A tryptophan on one of the helices of the SWIM-type domain-containing protein from Thermoprotei is the most distinctive feature of the largely helical site considered here. The binder is a nanobody, and each mutant is made from the running best and compared with it. All structures and changes in binding are computed, and none has been measured.

Target sequence: MPRSALTHAMSEARHNREAMNRIISKAAWLILDGRVIRISDIMYYVMGRKNRHIVRVDGGKLVCTCEGFKERGICSHVVAVSTVMWLSSGYEYLDEWVRARVERELKLLGRQPIR

Starting nanobody: QVQLVESGGGMVQPGGSLRLSCAASGFTDDVYFESWVRRAPGKGPEWVSTITQSDGSTYYADSVKGRFTISRDNAKNTLYLQMNSLKPEDTALYYCARMSVDVTTFEISYYWGQGTQVTVSS

The predicted pose of the binder on its target:
Amino acid sequence: MPRSALTHAMSEARHNREAMNRIISKAAWLILDGRVIRISDIMYYVMGRKNRHIVRVDGGKLVCTCEGFKERGICSHVVAVSTVMWLSSGYEYLDEWVRARVERELKLLGRQPIR
Amino acid sequence: QVQLVESGGGMVQPGGSLRLSCAASGFTDDVYFESWVRRAPGKGPEWVSTITQSDGSTYYADSVKGRFTISRDNAKNTLYLQMNSLKPEDTALYYCARMSVDVTTFEISYYWGQGTQVTVSS
Repeated sequence: MPRSALTHAMSEARHNREAMNRIISKAAWLILDGRVIRISDIMYYVMGRKNRHIVRVDGGKLVCTCEGFKERGICSHVVAVSTVMWLSSGYEYLDEWVRARVERELKLLGRQPIR
Repeated sequence: QVQLVESGGGMVQPGGSLRLSCAASGFTDDVYFESWVRRAPGKGPEWVSTITQSDGSTYYADSVKGRFTISRDNAKNTLYLQMNSLKPEDTALYYCARMSVDVTTFEISYYWGQGTQVTVSS
């Protein structure tokens, strides 16, 4: 890799890391300030400070109406909803932890994982 | 292989203290936050505390504020939970959890440790 290309790649990675750190910090705030509202299994309403956004499940992935998601493919709203989905079914996640361990072992044996 | 390993649990009398550790290994170039989550007997999981990588911001459930302190040693890649003034209702299996985002692919992944038991009994 040429020196100029390596320097550019390192600068871009640093910029991405800084942006992701801000996204994750905001996501924590959204979750803990009660701003993530479940509408259905496939739709969440996220209340920012001034704006509201819709996060929905599309093709097994979370998508958001905000400009940040359109630009990067990730945003604080998606991170917040994904985390709430993961944490708020923690009863299911702990029972699911046993099931997921079995599934991970099956994945290591070449069987299909569960999403 | 990525791994989270909790330790430091045990039995303690009410009013006592314990420090839990969660050693992280195998993670590469991600952005993350790390949390403690506990599961009391017969109850669902309860979020306890979170620390963010970026600025070290800390968050606590109301039930533990003022008694528990989350912290991280980045050189050791280890998350801690200092638990003071322990109560019988703090009895639970304590898990560390990591939400991580790959800075290149933006893929979000979640990891649990296997838990460490804390028992507070008189």

Numbering is sequential along each chain and follows no antibody scheme. Initially, binder A97, Y110 and W112 meet that tryptophan, target W86. CDR1 lies along the target helix bearing R17, M20, N21 and I24, and CDR3 reaches the target loop residue I74.

Against the starting design, the Y110H mutant wins on predicted affinity by a wide margin. The CDR3 tyrosine hydrogen-bonds to target S82 and to the backbone of S82 and T83. Histidine gives up these bonds for one to the T83 side chain and rests against S82, T83 and W86. A smaller polar ring appears to suit this mixture of hydroxyl and aromatic groups, and Y110H is carried forward.

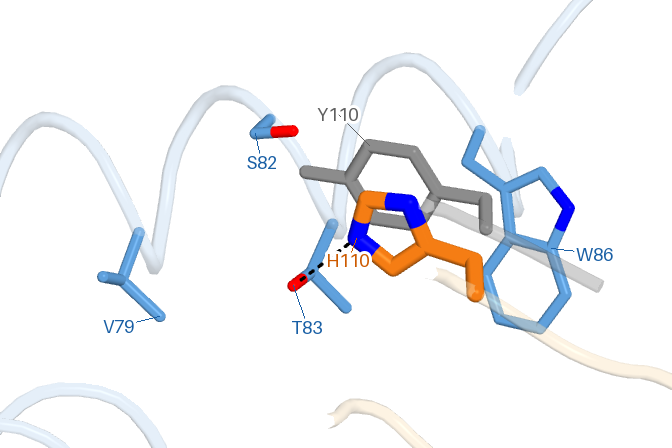
Y110H is shown with the old side chain in gray, the new one in orange, and target V79, S82, T83 and W86 in blue. These views use one predicted model apiece and draw its polar contacts as dashes; some don't hold up in repeat predictions, and the text doesn't count them.

Mutant H110Q shows a computed loss in affinity. Glutamine still touches target W86, but bonds to the side chain and backbone of S82 in place of T83. Hydrogen bonding alone therefore seems insufficient, and the partner or the ring shape may matter.

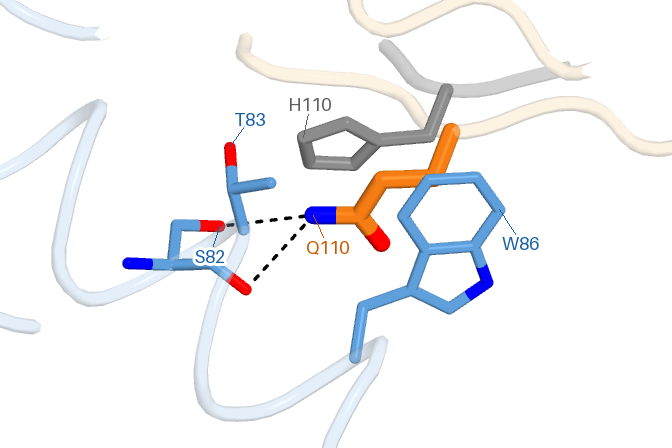
H110Q is shown beside target S82, T83 and W86.

Under M99Y, predicted affinity goes down sharply. The CDR3 methionine lies against target I24, V79 and T83, whereas tyrosine meets T83 and W86. Binder D29 also loses its salt bridge to target R17, although binder D30 forms one instead. The rigid ring may be too bulky to fit without shifting the interface.

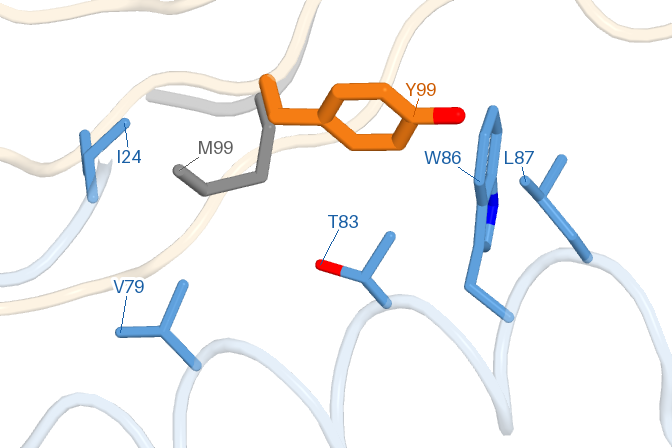
M99Y is shown among target I24, V79, T83, W86 and L87.

For modelled binding, D55T is inconsequential, and it is not retained. Aspartate and threonine at this CDR2 position only graze target S25, so the charge probably has little to act on.

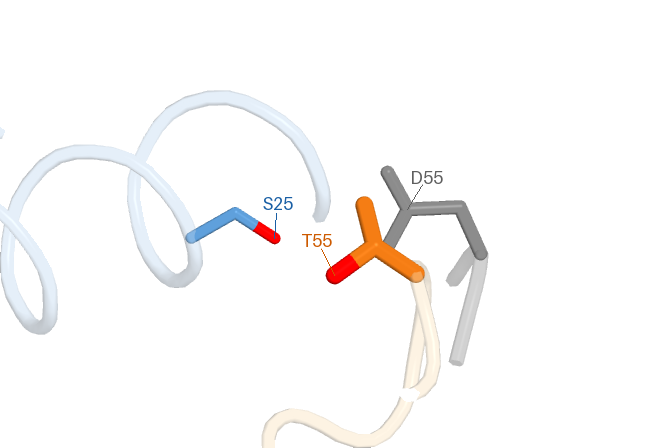
D55T is shown near target S25.

What V31W/F33M produces is much weaker predicted binding. In CDR1, tryptophan keeps valine's contacts with target R17, M20 and I24 but loses N21, while methionine keeps phenylalanine's contact with target A28 but loses I24. The polar links from binder D29 and D30 to target R17 also disappear. Crowding and lost aromatic packing are both plausible, but the substitutions cannot be judged separately.

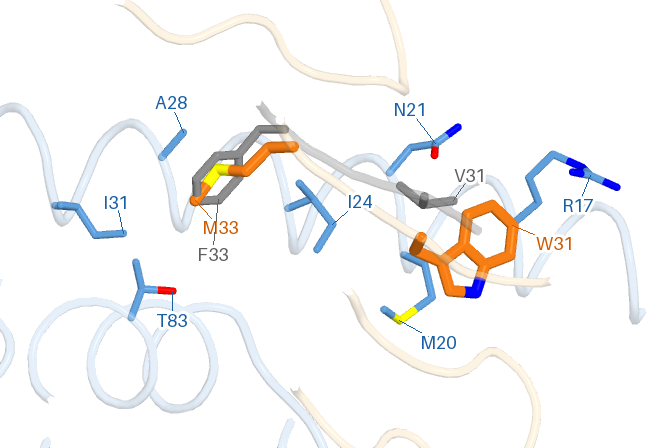
V31W/F33M is shown with target residues including R17, M20, N21, I24 and A28.

Against the running best, the S54A mutant ties on predicted affinity. Alanine preserves the CDR2 contact with target N21 but lacks the hydroxyl that bonds to S25. That bond seems to add little, perhaps because water can replace it. Serine stays.

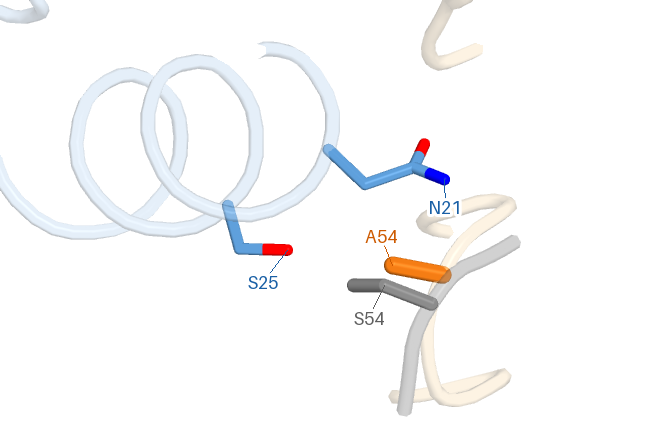
S54A is shown beside target N21 and S25.

Mutant V31L registers a loss in computed affinity. Leucine touches target R17, M20, N21 and I24, just as valine does, yet binder D30, M99 and V101 lose contacts with target R17, T83 and I74, respectively. Even a slightly larger side chain may disturb how the loops sit.

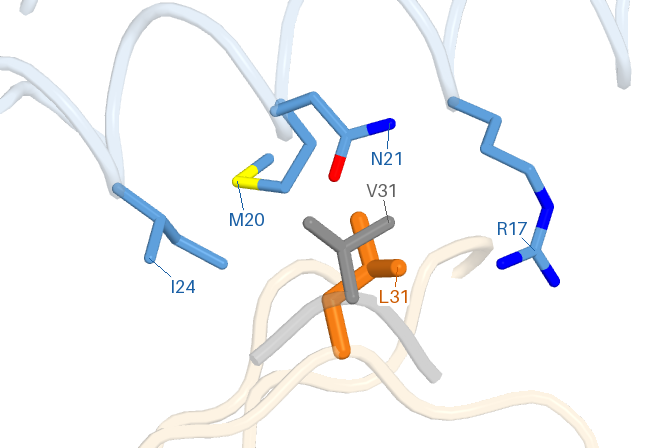
V31L is shown against target R17, M20, N21 and I24.

Under T52H, affinity is expected to fall. The CDR2 threonine only skims target S25 and A28, while histidine bonds to N21 and presses on N21, I24 and S25. Meanwhile, binder S54 loses its bond to target S25, and binder M99 parts from target T83. The added contacts may not repay the cost of accommodating the ring.

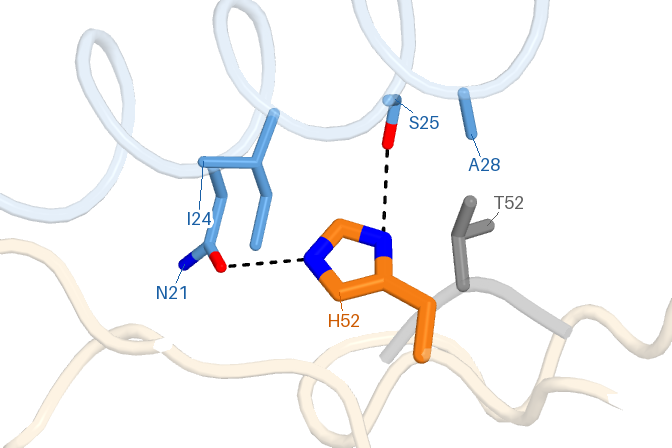
T52H is shown with target N21, I24, S25 and A28.

For predicted binding, V103T/I108W is harmful. In CDR3, threonine keeps target R17 and adds M20, but loses valine's backbone hydrogen bond to N16. Tryptophan exchanges isoleucine's contact with target V79 for V78 and bonds to S82. The salt bridge from binder D29 to target R17 is also lost, and either substitution could be responsible for the decline.

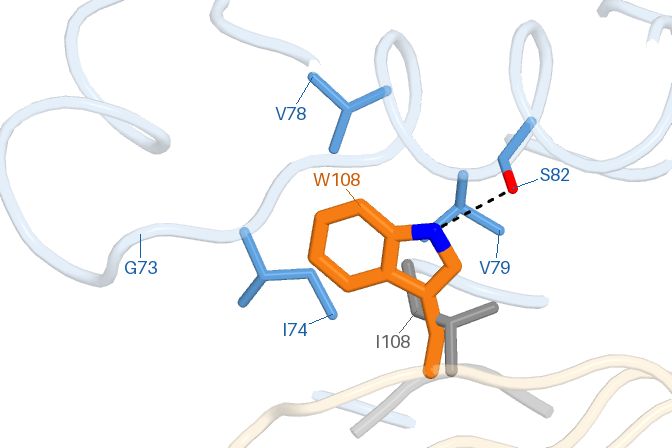
I108W is shown among target G73, I74, V78, V79 and S82.

What H110V produces is far weaker computed binding. The mutant cannot be placed reliably on the target, so its contacts are unknown. A short, nonpolar valine presumably cannot reproduce histidine's bond to target T83 or its broad contact with S82 and W86.

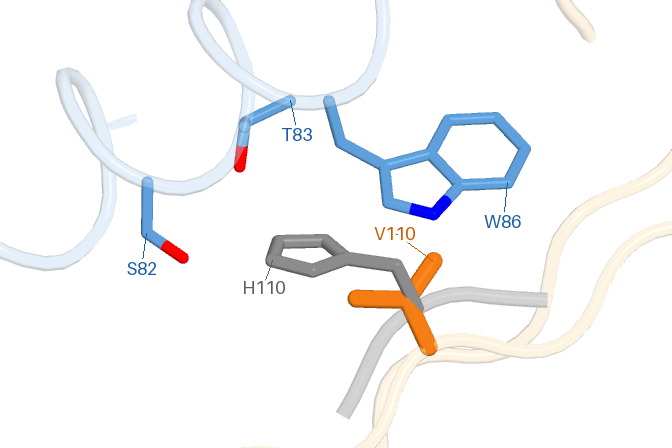
H110V is shown with target S82, T83 and W86.

Against the running best, the S57A/F106R mutant wins on predicted affinity. The CDR3 phenylalanine rests on target N16, M20, R72 and I74. Arginine keeps I74 and hydrogen-bonds to N16 and the R72 backbone, which suggests that this edge suits an aliphatic stem with a polar tip. Binder position 57, in CDR2, makes no lasting contact in either form, so arginine is the likelier cause, though it is not tested alone. Both substitutions are carried forward.

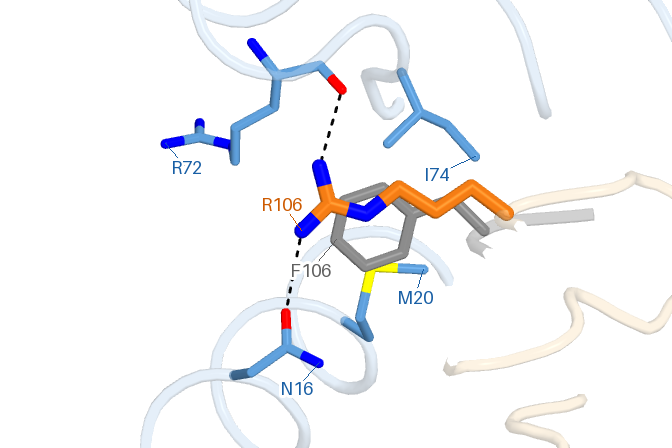
F106R is shown beside target N16, M20, R72 and I74.

Mutant V31P shows a modelled loss in affinity. Proline retains valine's contacts with target M20, N21 and I24, so the local packing offers no explanation. Farther away, binder M99 and V101 part from target T83 and V79, although binder Y59 and R106 gain contacts.

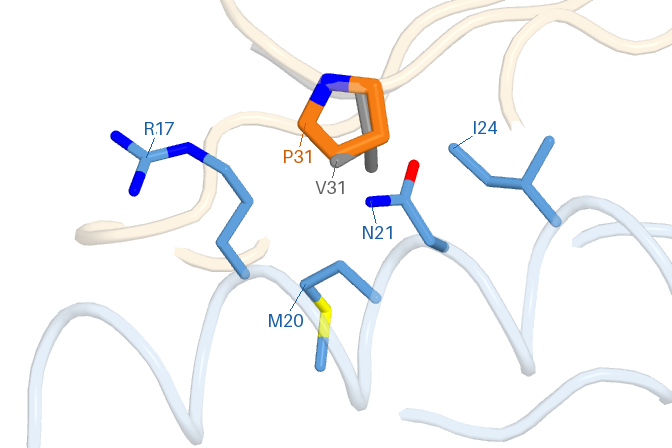
V31P is shown against target R17, M20, N21 and I24.

Under V103I, predicted affinity holds steady. Valine here only brushes target N16 and R17, whereas isoleucine settles against R17 and M20. Extra packing on these flexible side chains appears to be worth little, and valine is kept.

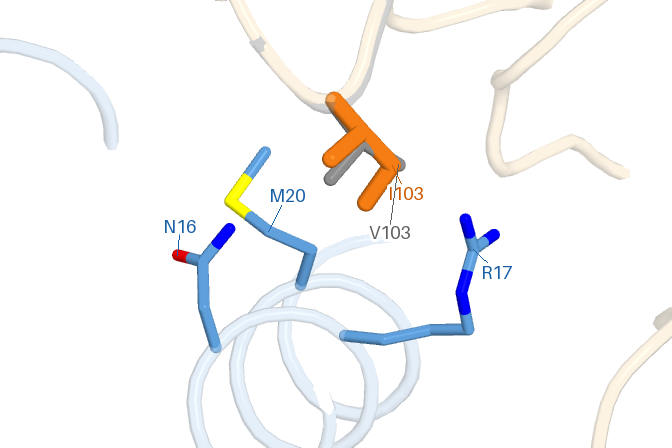
V103I is shown near target N16, R17 and M20.

For computed binding, S54A/R106G is detrimental. Alanine again removes the bond to target S25, while glycine forfeits arginine's bonds to target N16 and R72 and scarcely reaches I74. Since S54A alone is neutral in an earlier background, removal of the arginine probably accounts for the loss.

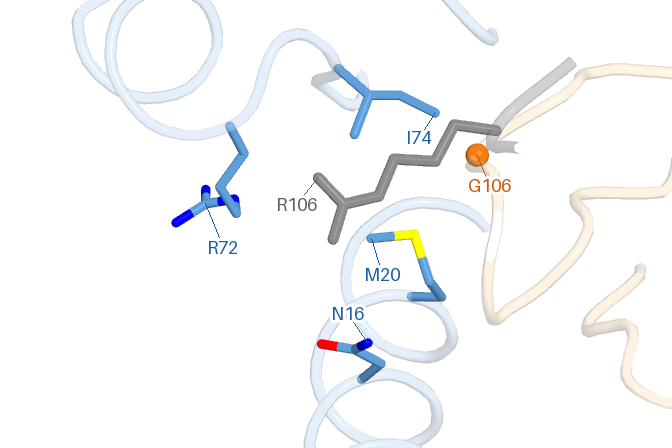
R106G is shown with target N16, M20, R72 and I74.

What H110F produces is much weaker predicted binding. Phenylalanine covers target S82, T83 and W86 as histidine does, but cannot hydrogen-bond to T83, and binder M99, V101 and I108 lose some packing. Taken with tyrosine, glutamine and valine, this suggests that the position needs a compact ring together with a bond to the threonine hydroxyl.

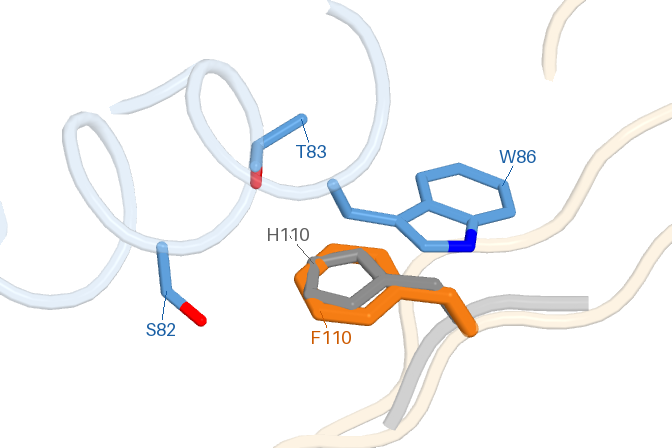
H110F is shown beside target S82, T83 and W86.

Against the running best, the M99V mutant wins on computed affinity. In this background methionine touches target T83 and W86. Valine touches only T83, while binder R106 gains contact with target M20. The contacts do not fully explain the gain, but a small side chain may let CDR3 settle more easily, which would also fit the result with tyrosine. M99V is carried forward.

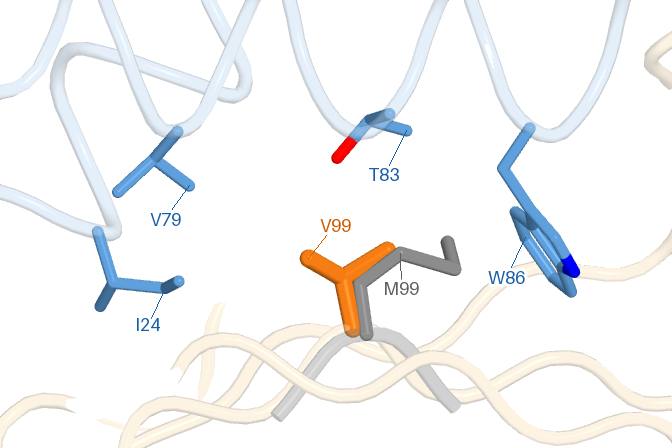
M99V is shown among target I24, V79, T83 and W86.

Mutant V31M gives a predicted loss in affinity. Methionine keeps target M20 and N21 but trades I24 for R17. The salt bridge to target R17 passes from binder D29 to D30, and binder S54 and R106 lose their bonds to target S25 and N16. As with leucine, added length seems to unsettle other contacts.

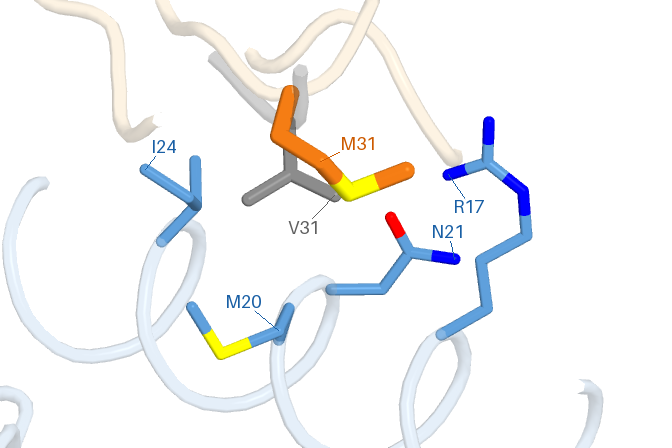
V31M is shown against target R17, M20, N21 and I24.

Under V31P, now in the background containing M99V, modelled affinity holds steady. Proline keeps target M20 and N21 and exchanges I24 for R17. Binder D29 gains a backbone hydrogen bond to target R17, while binder R106 loses its hold on target N16 and M20. These changes may offset each other, and the cost of proline appears to depend on its background. Valine is retained.

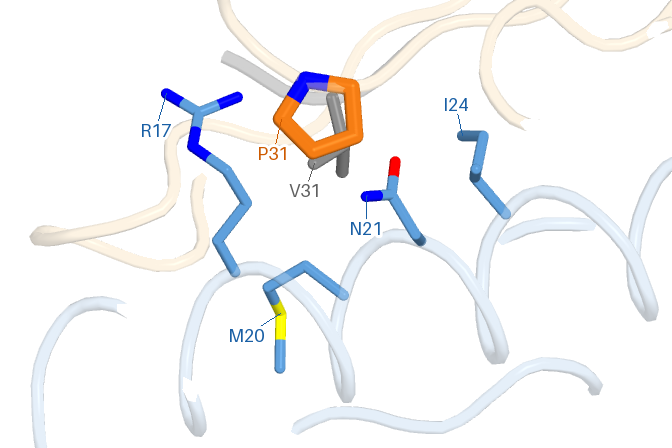
V31P is shown with target R17, M20, N21 and I24.

The best design overall is S57A/M99V/F106R/Y110H. It is predicted to bind far better than the starting nanobody, and its interface is modelled with confidence.

Final sequence: QVQLVESGGGMVQPGGSLRLSCAASGFTDDVYFESWVRRAPGKGPEWVSTITQSDGATYYADSVKGRFTISRDNAKNTLYLQMNSLKPEDTALYYCARVSVDVTTREISHYWGQGTQVTVSS

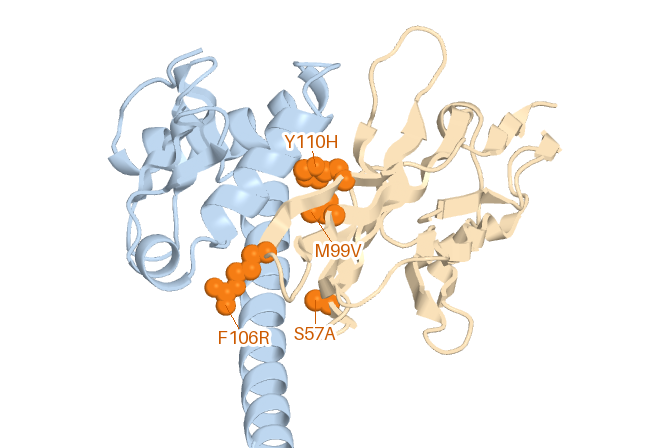
The whole final complex is shown with the target in pale blue, the binder in pale orange, and the side chains that differ from the start as orange spheres.

Above all, the predictions favor histidine at binder position 110, where a compact polar ring can lie against target W86 and bond to T83. Tyrosine, phenylalanine, glutamine and valine all fall short of it. They also favor a small hydrophobic residue at binder position 99 and, on the evidence of paired substitutions, a long hydrogen-bond donor at 106 that reaches target N16 and the R72 backbone. At binder position 31, valine suits the surface formed by target M20, N21 and I24, and proline at best matches it. Binder F33 and I108 seem worth preserving for their nonpolar contacts, although neither is varied alone, while the modest changes tried at 54, 55 and 103 make little difference. The predictions disfavor added bulk at binder positions 31, 52 and 99, even where the larger side chain makes new contacts.